# Mutations in a minibinder against a DUF3168 protein

A β-strand valine, with aspartates nearby, lies at the heart of this site on a DUF3168 domain-containing protein from Alphaproteobacteria. A 68-residue minibinder meets it mainly through two helices. All structures and outcomes here are computer predictions, and real binding may differ.

Target: MNPADHSLQLRQAVVAHLRSVPAVTAIVAANRIYGRRVPDNPTWPFIRYGVPDTRPYEATGQGGSDSAITVHAFARGPDEGACATLAAAIVEALSADQLPLESGLGLVSLDWQRTQVLEDGDESTDYHAIIEFSVVTTG

Starting binder: SFYDELTPDEREEYDKLFAAAAEFYREYGEKFRAGELTEEERELRRTRSEAFRSHRREMRRKQPERRQ

Here is the predicted structure of the unmutated complex.
Amino acid sequence: MNPADHSLQLRQAVVAHLRSVPAVTAIVAANRIYGRRVPDNPTWPFIRYGVPDTRPYEATGQGGSDSAITVHAFARGPDEGACATLAAAIVEALSADQLPLESGLGLVSLDWQRTQVLEDGDESTDYHAIIEFSVVTTG
Amino acid sequence: SFYDELTPDEREEYDKLFAAAAEFYREYGEKFRAGELTEEERELRRTRSEAFRSHRREMRRKQPERRQ
């Protein structure tokens, strides 16, 4: 029984994968793709894995996890364009069903659900994309 | 919940497809993590995964219609 296995393994796999995709790292260097914590005064653009968006597995009698996770993209520009472009690269990178998980877990499904791009307060140059995925893993 | 809102037939298909996809990882998980899957094993993974994902995607499309 590994109460943290699905959530931790999923976070590690997603972050590692994004750090390995050239279309993503051409926009956001690998060292600005963060897991749970973003440093004070981060360099823009950057990416953060969403926490705590994991939900318990709901399928009866099967074992595994059915989660809603988010990935957050931050980019500056005169409009939402740069942020939307970064978000699209993230969606494309995570639409492949090829993320190996540790500890015997398997990624059964990783499906993009929606992207929402927001302005950051009154400042018209700062944009934040919230990218939601539905995830099913097996244990 | 999503799963609880499936009809009996939809749930039966969901469970069948999930079990088939999950079985791949029980049988070939170590080979997959090691990057050692054969071409046939990679195709098996893709086929089972897509069958489950396609069914789940269709069911999720129906959920908003059933709520409102």

Each step mutates the parent, meaning the best design so far. Mutations are always in the binder.

## S1K

The S1K variant's predicted affinity stays level with the parent's. Ser1, at the binder's N-terminus, has no stable contact, and lysine only grazes target Arg55. Small gains elsewhere at target Asp111 bring no clear benefit, so Ser1 stays.

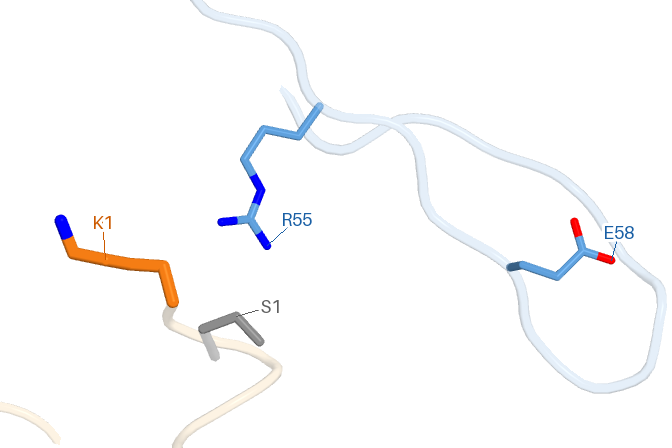
S1K near target Arg55 and Glu58, with the old side chain gray, the new one orange and target residues blue. Here and below, any dashes link polar atoms that lie close in one sampled model; some don't hold up in repeat predictions, and the text doesn't count them.

## R56I

Relative to the parent, R56I is predicted to bind far worse. Arg56, on helix 2, forms a salt bridge with target Asp66, hydrogen-bonds to Ser134 and rests on Val136. The variant cannot be placed reliably, plausibly because isoleucine lacks the charge and reach to serve these polar strand residues.

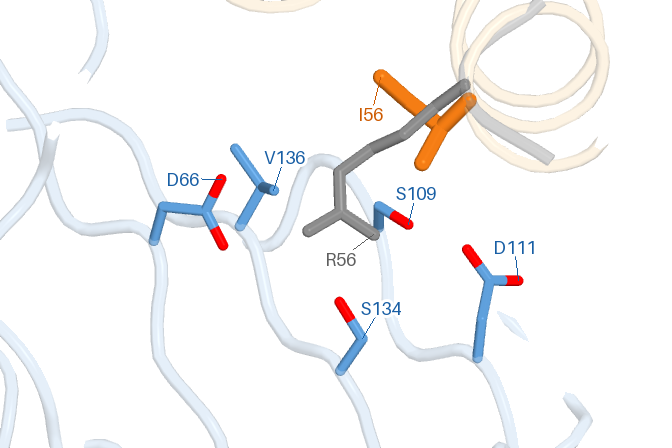
R56I laid onto the parent's pose, with target Asp66, Ser134 and Val136.

## A22G

Against the parent, A22G loses on predicted affinity. Ala22, on helix 1, lies against target Thr138, and with glycine the binding pose becomes uncertain. Glycine removes the methyl group and may also loosen the helix.

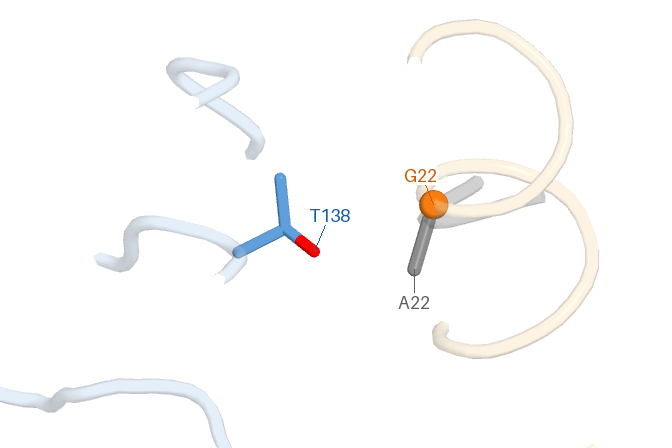
A22G beside target Thr138.

## Y3W

Per the model, Y3W probably lowers affinity. Tyr3, in the binder's N-terminal loop, touches target Ala59 and Thr60. Tryptophan yields no dependable pose, so the larger ring may fit poorly, though no contacts confirm this.

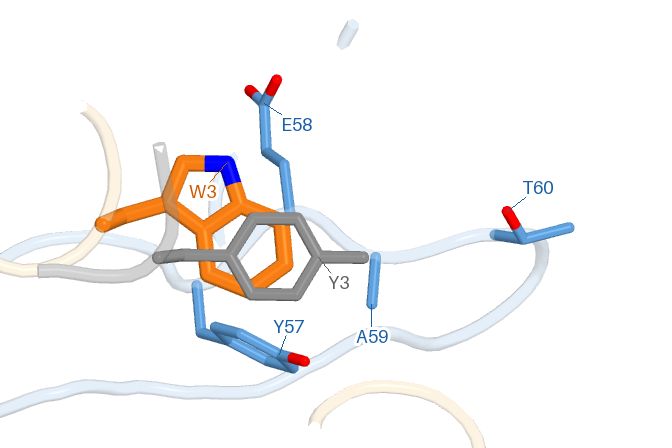
Y3W near target Ala59 and Thr60.

## F52Y

With F52Y, interaction with the target is expected to be strongly disfavoured. Phe52, on helix 2, covers target Val108, Ser109 and Val136, and the model finds no convincing placement for the variant. The added hydroxyl is probably hard to accommodate on this largely nonpolar patch.

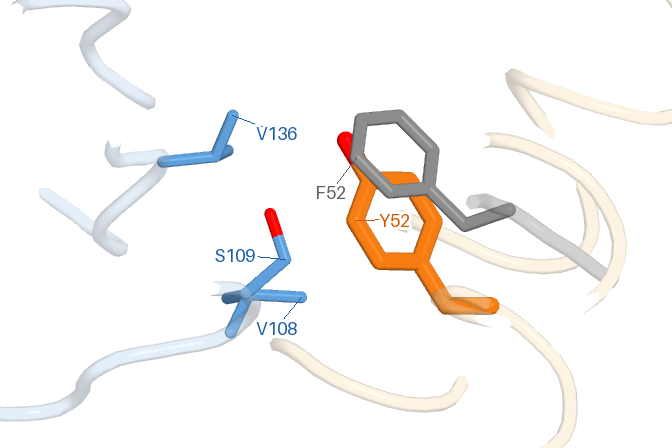
F52Y with target Val108, Ser109 and Val136.

## R53Y

For R53Y, computed affinity falls sharply. Arg53, on helix 2, lies along target Ser109 and pairs with Asp111. Tyrosine leaves the pose unresolved, perhaps because a rigid, neutral ring cannot replace that flexible salt bridge.

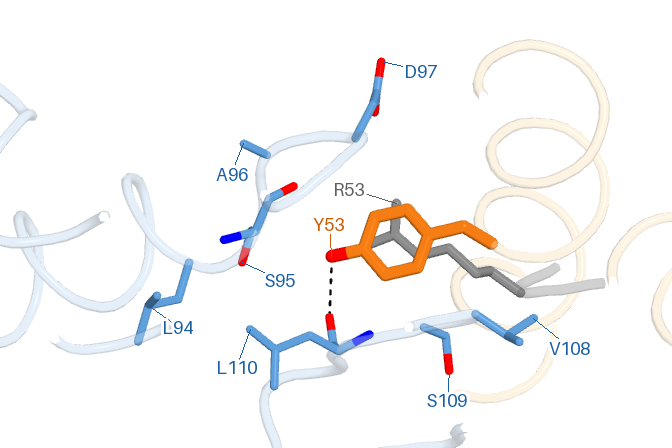
R53Y with target Asp97, Val108 and Ser109.

## A22S

A22S is expected to bind about as well as the parent. Where alanine sits against target Thr138, serine only brushes Thr138 and Val108, while binder Arg57 gains a salt bridge to Asp111. Taken with the glycine result, this suggests that either small side chain is better than none. The parent is still the starting design.

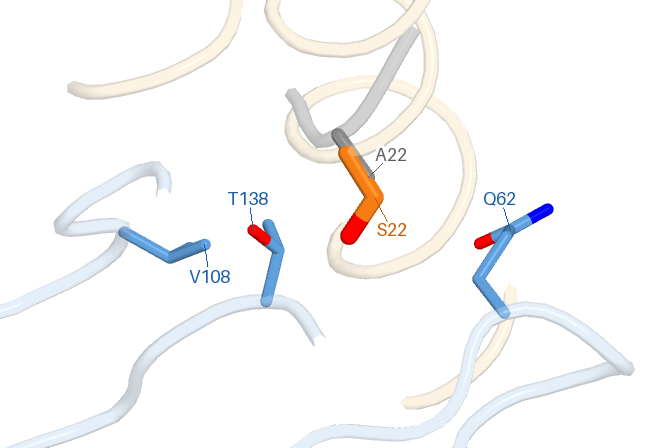
A22S near target Gln62, Val108 and Thr138.

## S49N

S49N beats the parent on predicted affinity by a wide margin. Ser49, on helix 2, hydrogen-bonds to target Asp97 and the Val108 backbone. Asparagine instead bonds to the Leu107 backbone and packs against Val108, so the longer side chain may fill the space better.

Elsewhere, binder Ala21 replaces Phe18 against Val108, Asp15 reaches Ala59, and Arg53 settles against Asp111. S49N is carried forward.

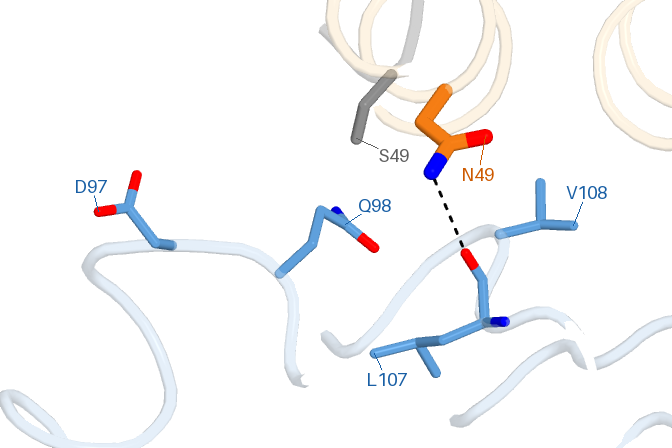
S49N with target Asp97, Leu107 and Val108.

## F18Y

According to the model, F18Y probably reduces affinity. Phe18, on helix 1, contacts target Tyr57, Gln62, Val136 and Thr138. Tyrosine trades Gln62 for Thr60 and hydrogen-bonds to Thr138, while binder Asp15 leaves Ala59. The new bond may not repay the cost of taking the hydroxyl out of water. Phe18 stays.

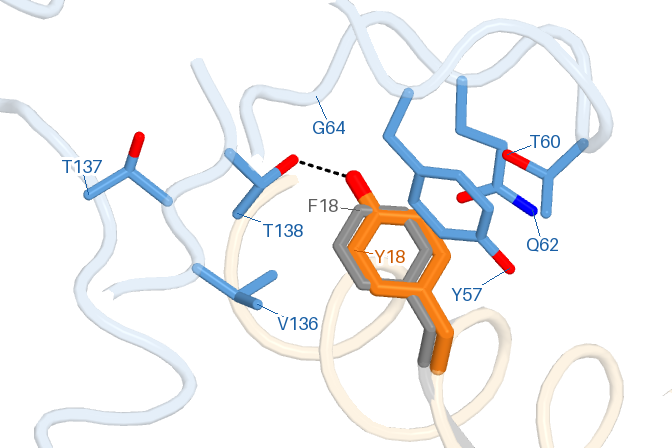
F18Y among target Tyr57, Thr60, Gln62, Val136 and Thr138.

## R45Q

Under R45Q, the interaction is predicted to be favoured. Arg45, on helix 2, starts out paired with target Asp97, but in the current parent only skims Gln98, Leu99 and Leu107. The shorter glutamine lies against Asp97.

The pose also shifts: binder Tyr3, Tyr14 and Asp15 give up contacts with target Tyr57, while Tyr3 reaches Thr60, Asp15 reaches Gln62 and Phe18 reaches Gly64. The gain may owe as much to this reseating as to the glutamine's own contact. The parent becomes S49N/R45Q.

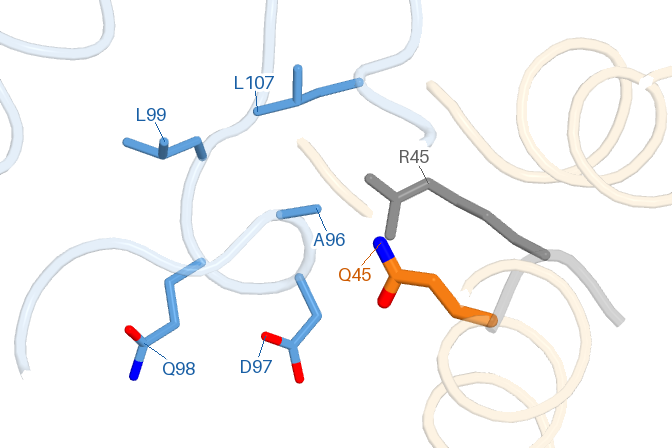
R45Q with target Asp97, Gln98, Leu99 and Leu107.

## Q45Y

For Q45Y, modelled affinity drops steeply. Tyrosine keeps glutamine's contact with target Asp97 and adds a hydrogen bond to its backbone. Despite some gains elsewhere, binder Phe32 loses Asp97 and Leu99, and Arg33 loses Pro100. The bulky ring may push this end of the binder off the target's loop. Gln45 is retained.

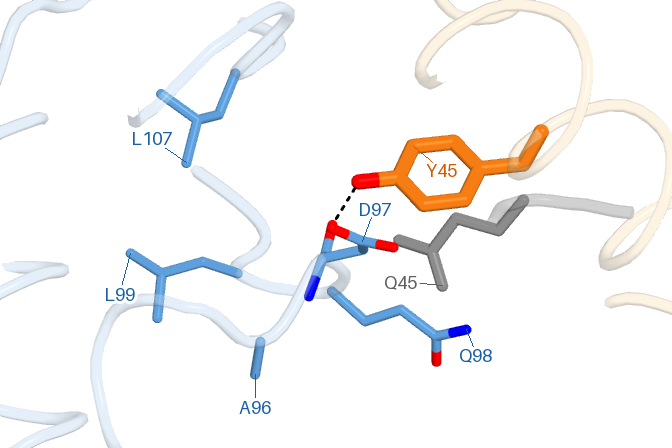
Q45Y with target Ala96, Asp97 and Leu99.

## Y25W

Y25W is predicted to bind much worse than the parent. Tyr25, on helix 1, lies on target Gly106 and Leu107 and hydrogen-bonds to the Leu107 backbone. Tryptophan preserves all this and adds Thr138, but binder Tyr3, Phe18 and Phe32 lose their contacts with Thr60, Gly64 and Asp97, respectively. The larger ring may disturb how the whole binder sits.

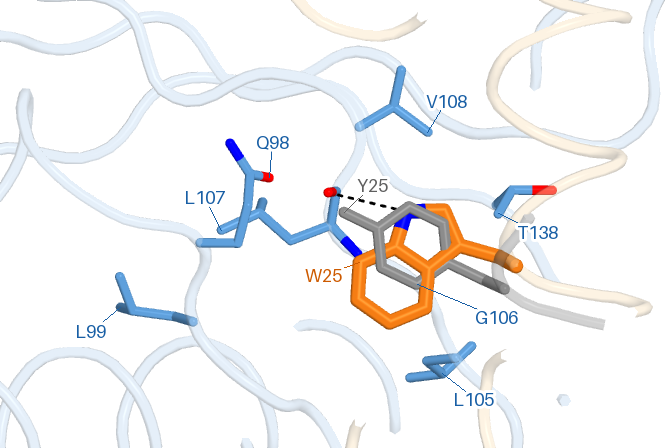
Y25W over target Gly106, Leu107 and Thr138.

## N49I

N49I ties with the parent on predicted affinity. Asn49 now simply packs against target Val108, whereas isoleucine leans toward Ala96 and Asp97, and binder Ala22 loses Thr138. Size may matter more than polarity here. Asn49 stays.

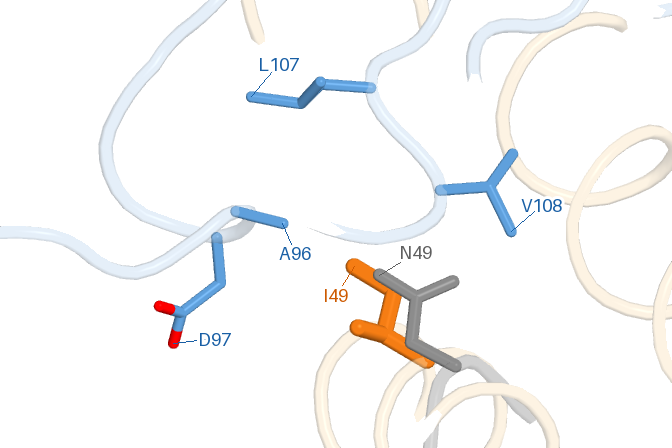
N49I with target Ala96, Asp97 and Val108.

## Y25F

Per the model, Y25F probably cuts affinity severely. Phenylalanine still covers target Gly106 and Leu107 and adds Val108 and Thr138, but cannot hydrogen-bond to the Leu107 backbone. Binder Gln45 and Arg46 also lose their packing on Asp97. Since tryptophan keeps the bond and also fares badly, the position seems to need both tyrosine's donor and its shape.

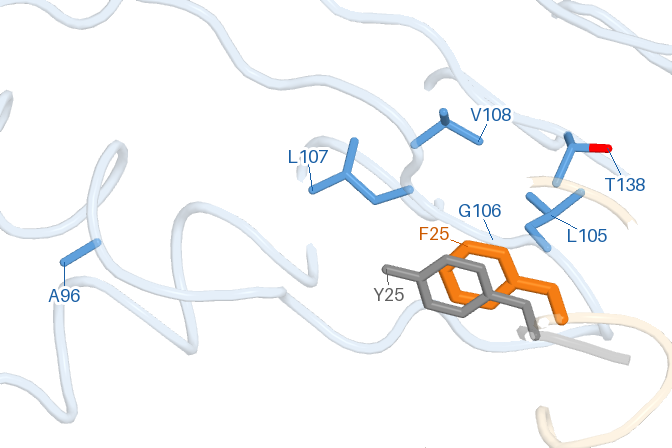
Y25F over target Gly106, Leu107, Val108 and Thr138.

## R57Y

With R57Y, the interaction is expected to be essentially unaffected. Arg57, on helix 2, forms a salt bridge with target Asp111, whereas tyrosine finds no lasting partner. The bridge appears dispensable, perhaps because binder Arg53 can serve the same aspartate. The parent is unchanged.

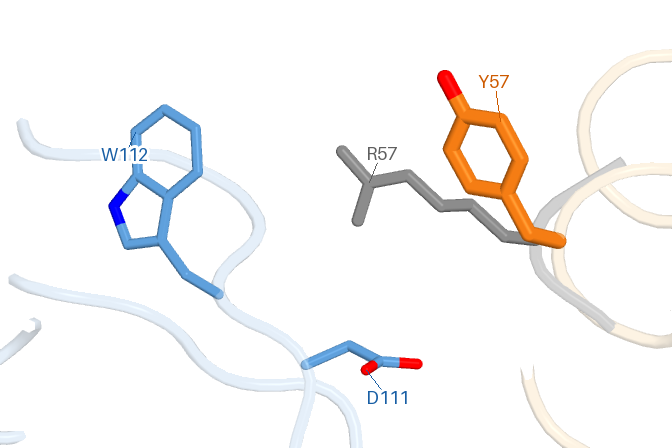
R57Y near target Asp111 and Trp112.

## N49A

For N49A, predicted affinity falls. Alanine hardly reaches target Val108, which asparagine packs against. Binder Phe18, Ala21 and Arg46 also lose packing on Thr138, Val108 and Asp97, respectively. Alanine and serine both trail asparagine while isoleucine matches it, which points to a need for moderate bulk.

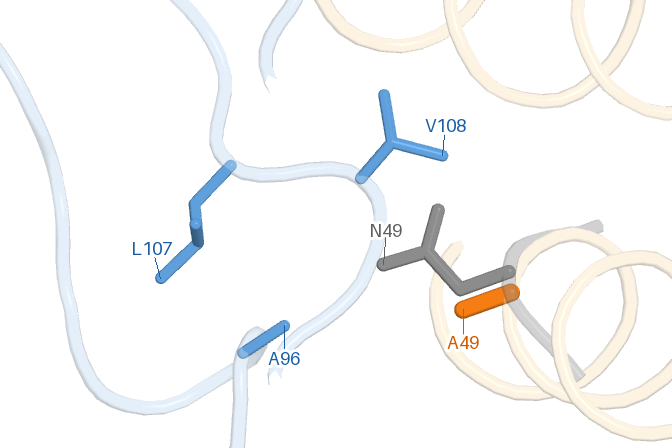
N49A with target Ala96, Leu107 and Val108.

## R60Q

Relative to the parent, R60Q is predicted to bind better. Arg60, on helix 2, makes only glancing contact with target Gln113 and Ser134. Glutamine hydrogen-bonds to Gln113, and binder Arg57 gains a bond to the Trp112 backbone, although Tyr3 loses Thr60. The shorter amide seems better matched to this neutral, polar part of the strand. R60Q joins the parent.

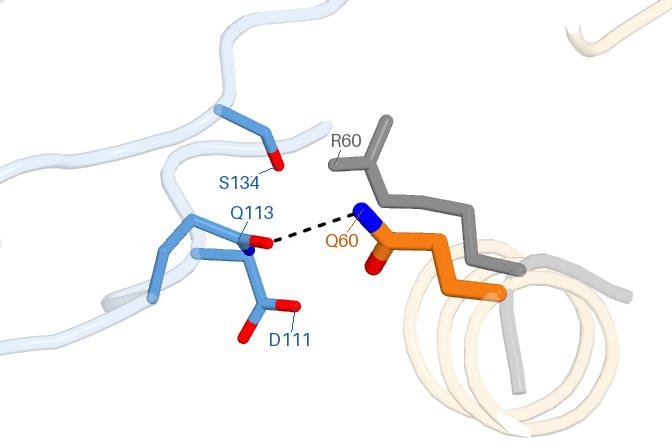
R60Q with target Asp111, Gln113 and Ser134.

## A21S

Against the parent, A21S draws level on computed affinity. On helix 1, alanine and serine both rest against target Val108. New contacts from binder Ser1 to Glu58 and Tyr14 to Thr60 make no clear difference, and Ala21 stays.

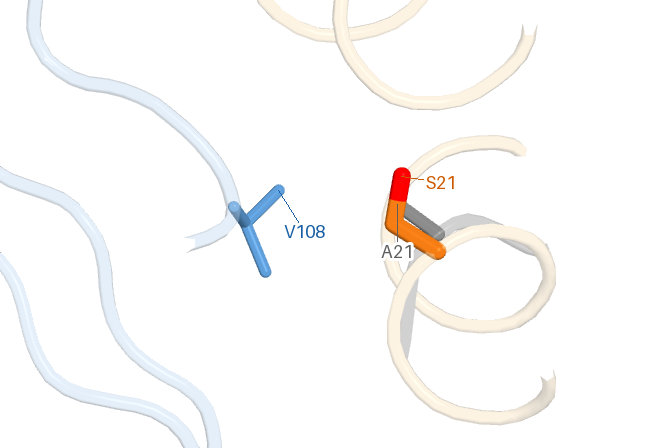
A21S beside target Val108.

## The resulting design

The best design is S49N/R45Q/R60Q. It is predicted to bind far better than the starting binder, with a confidently modelled interface.

Final binder: SFYDELTPDEREEYDKLFAAAAEFYREYGEKFRAGELTEEERELQRTRNEAFRSHRREMQRKQPERRQ

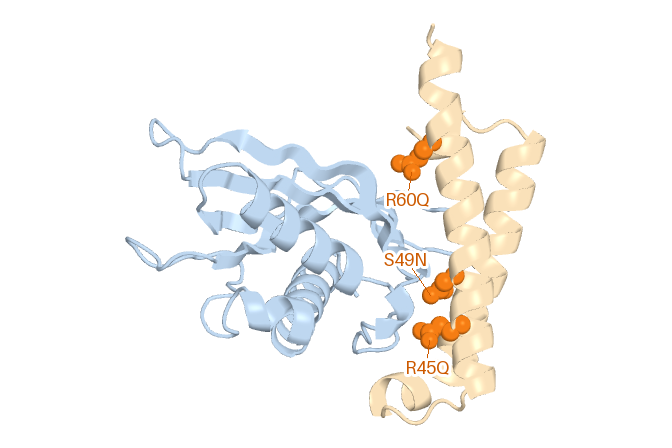
The final complex, with the target pale blue, the binder pale orange and side chains that differ from the start as orange spheres.

## What this target wants from a binder

The predictions favour a nonpolar centre over target Val108 and Val136, supplied by binder Phe18 and Phe52, neither of which takes well to an added hydroxyl. Binder position 25 prefers tyrosine, bonded to the target's Leu107 backbone, over either phenylalanine or tryptophan. Position 49 does best with a medium side chain such as asparagine or isoleucine. Alanine and serine both suit positions 21 and 22, but glycine at 22 is best avoided.

Around that centre, the predictions favour binder Arg56 against target Asp66 and Ser134, and Arg53 against Asp111, while Arg57 appears replaceable. Glutamine is preferred to a loosely engaged arginine at positions 45 and 60, facing target Asp97 and Gln113. Binder Phe32 and Arg33 cover the target's Pro100 loop and Arg46 pairs with Asp97, though none of these is tested by mutation.

The predictions disfavour larger rings at binder positions 3 and 25, and tyrosine at 45 or 53. An extra local contact is a poor guide if the rest of the interface loosens to make room for it.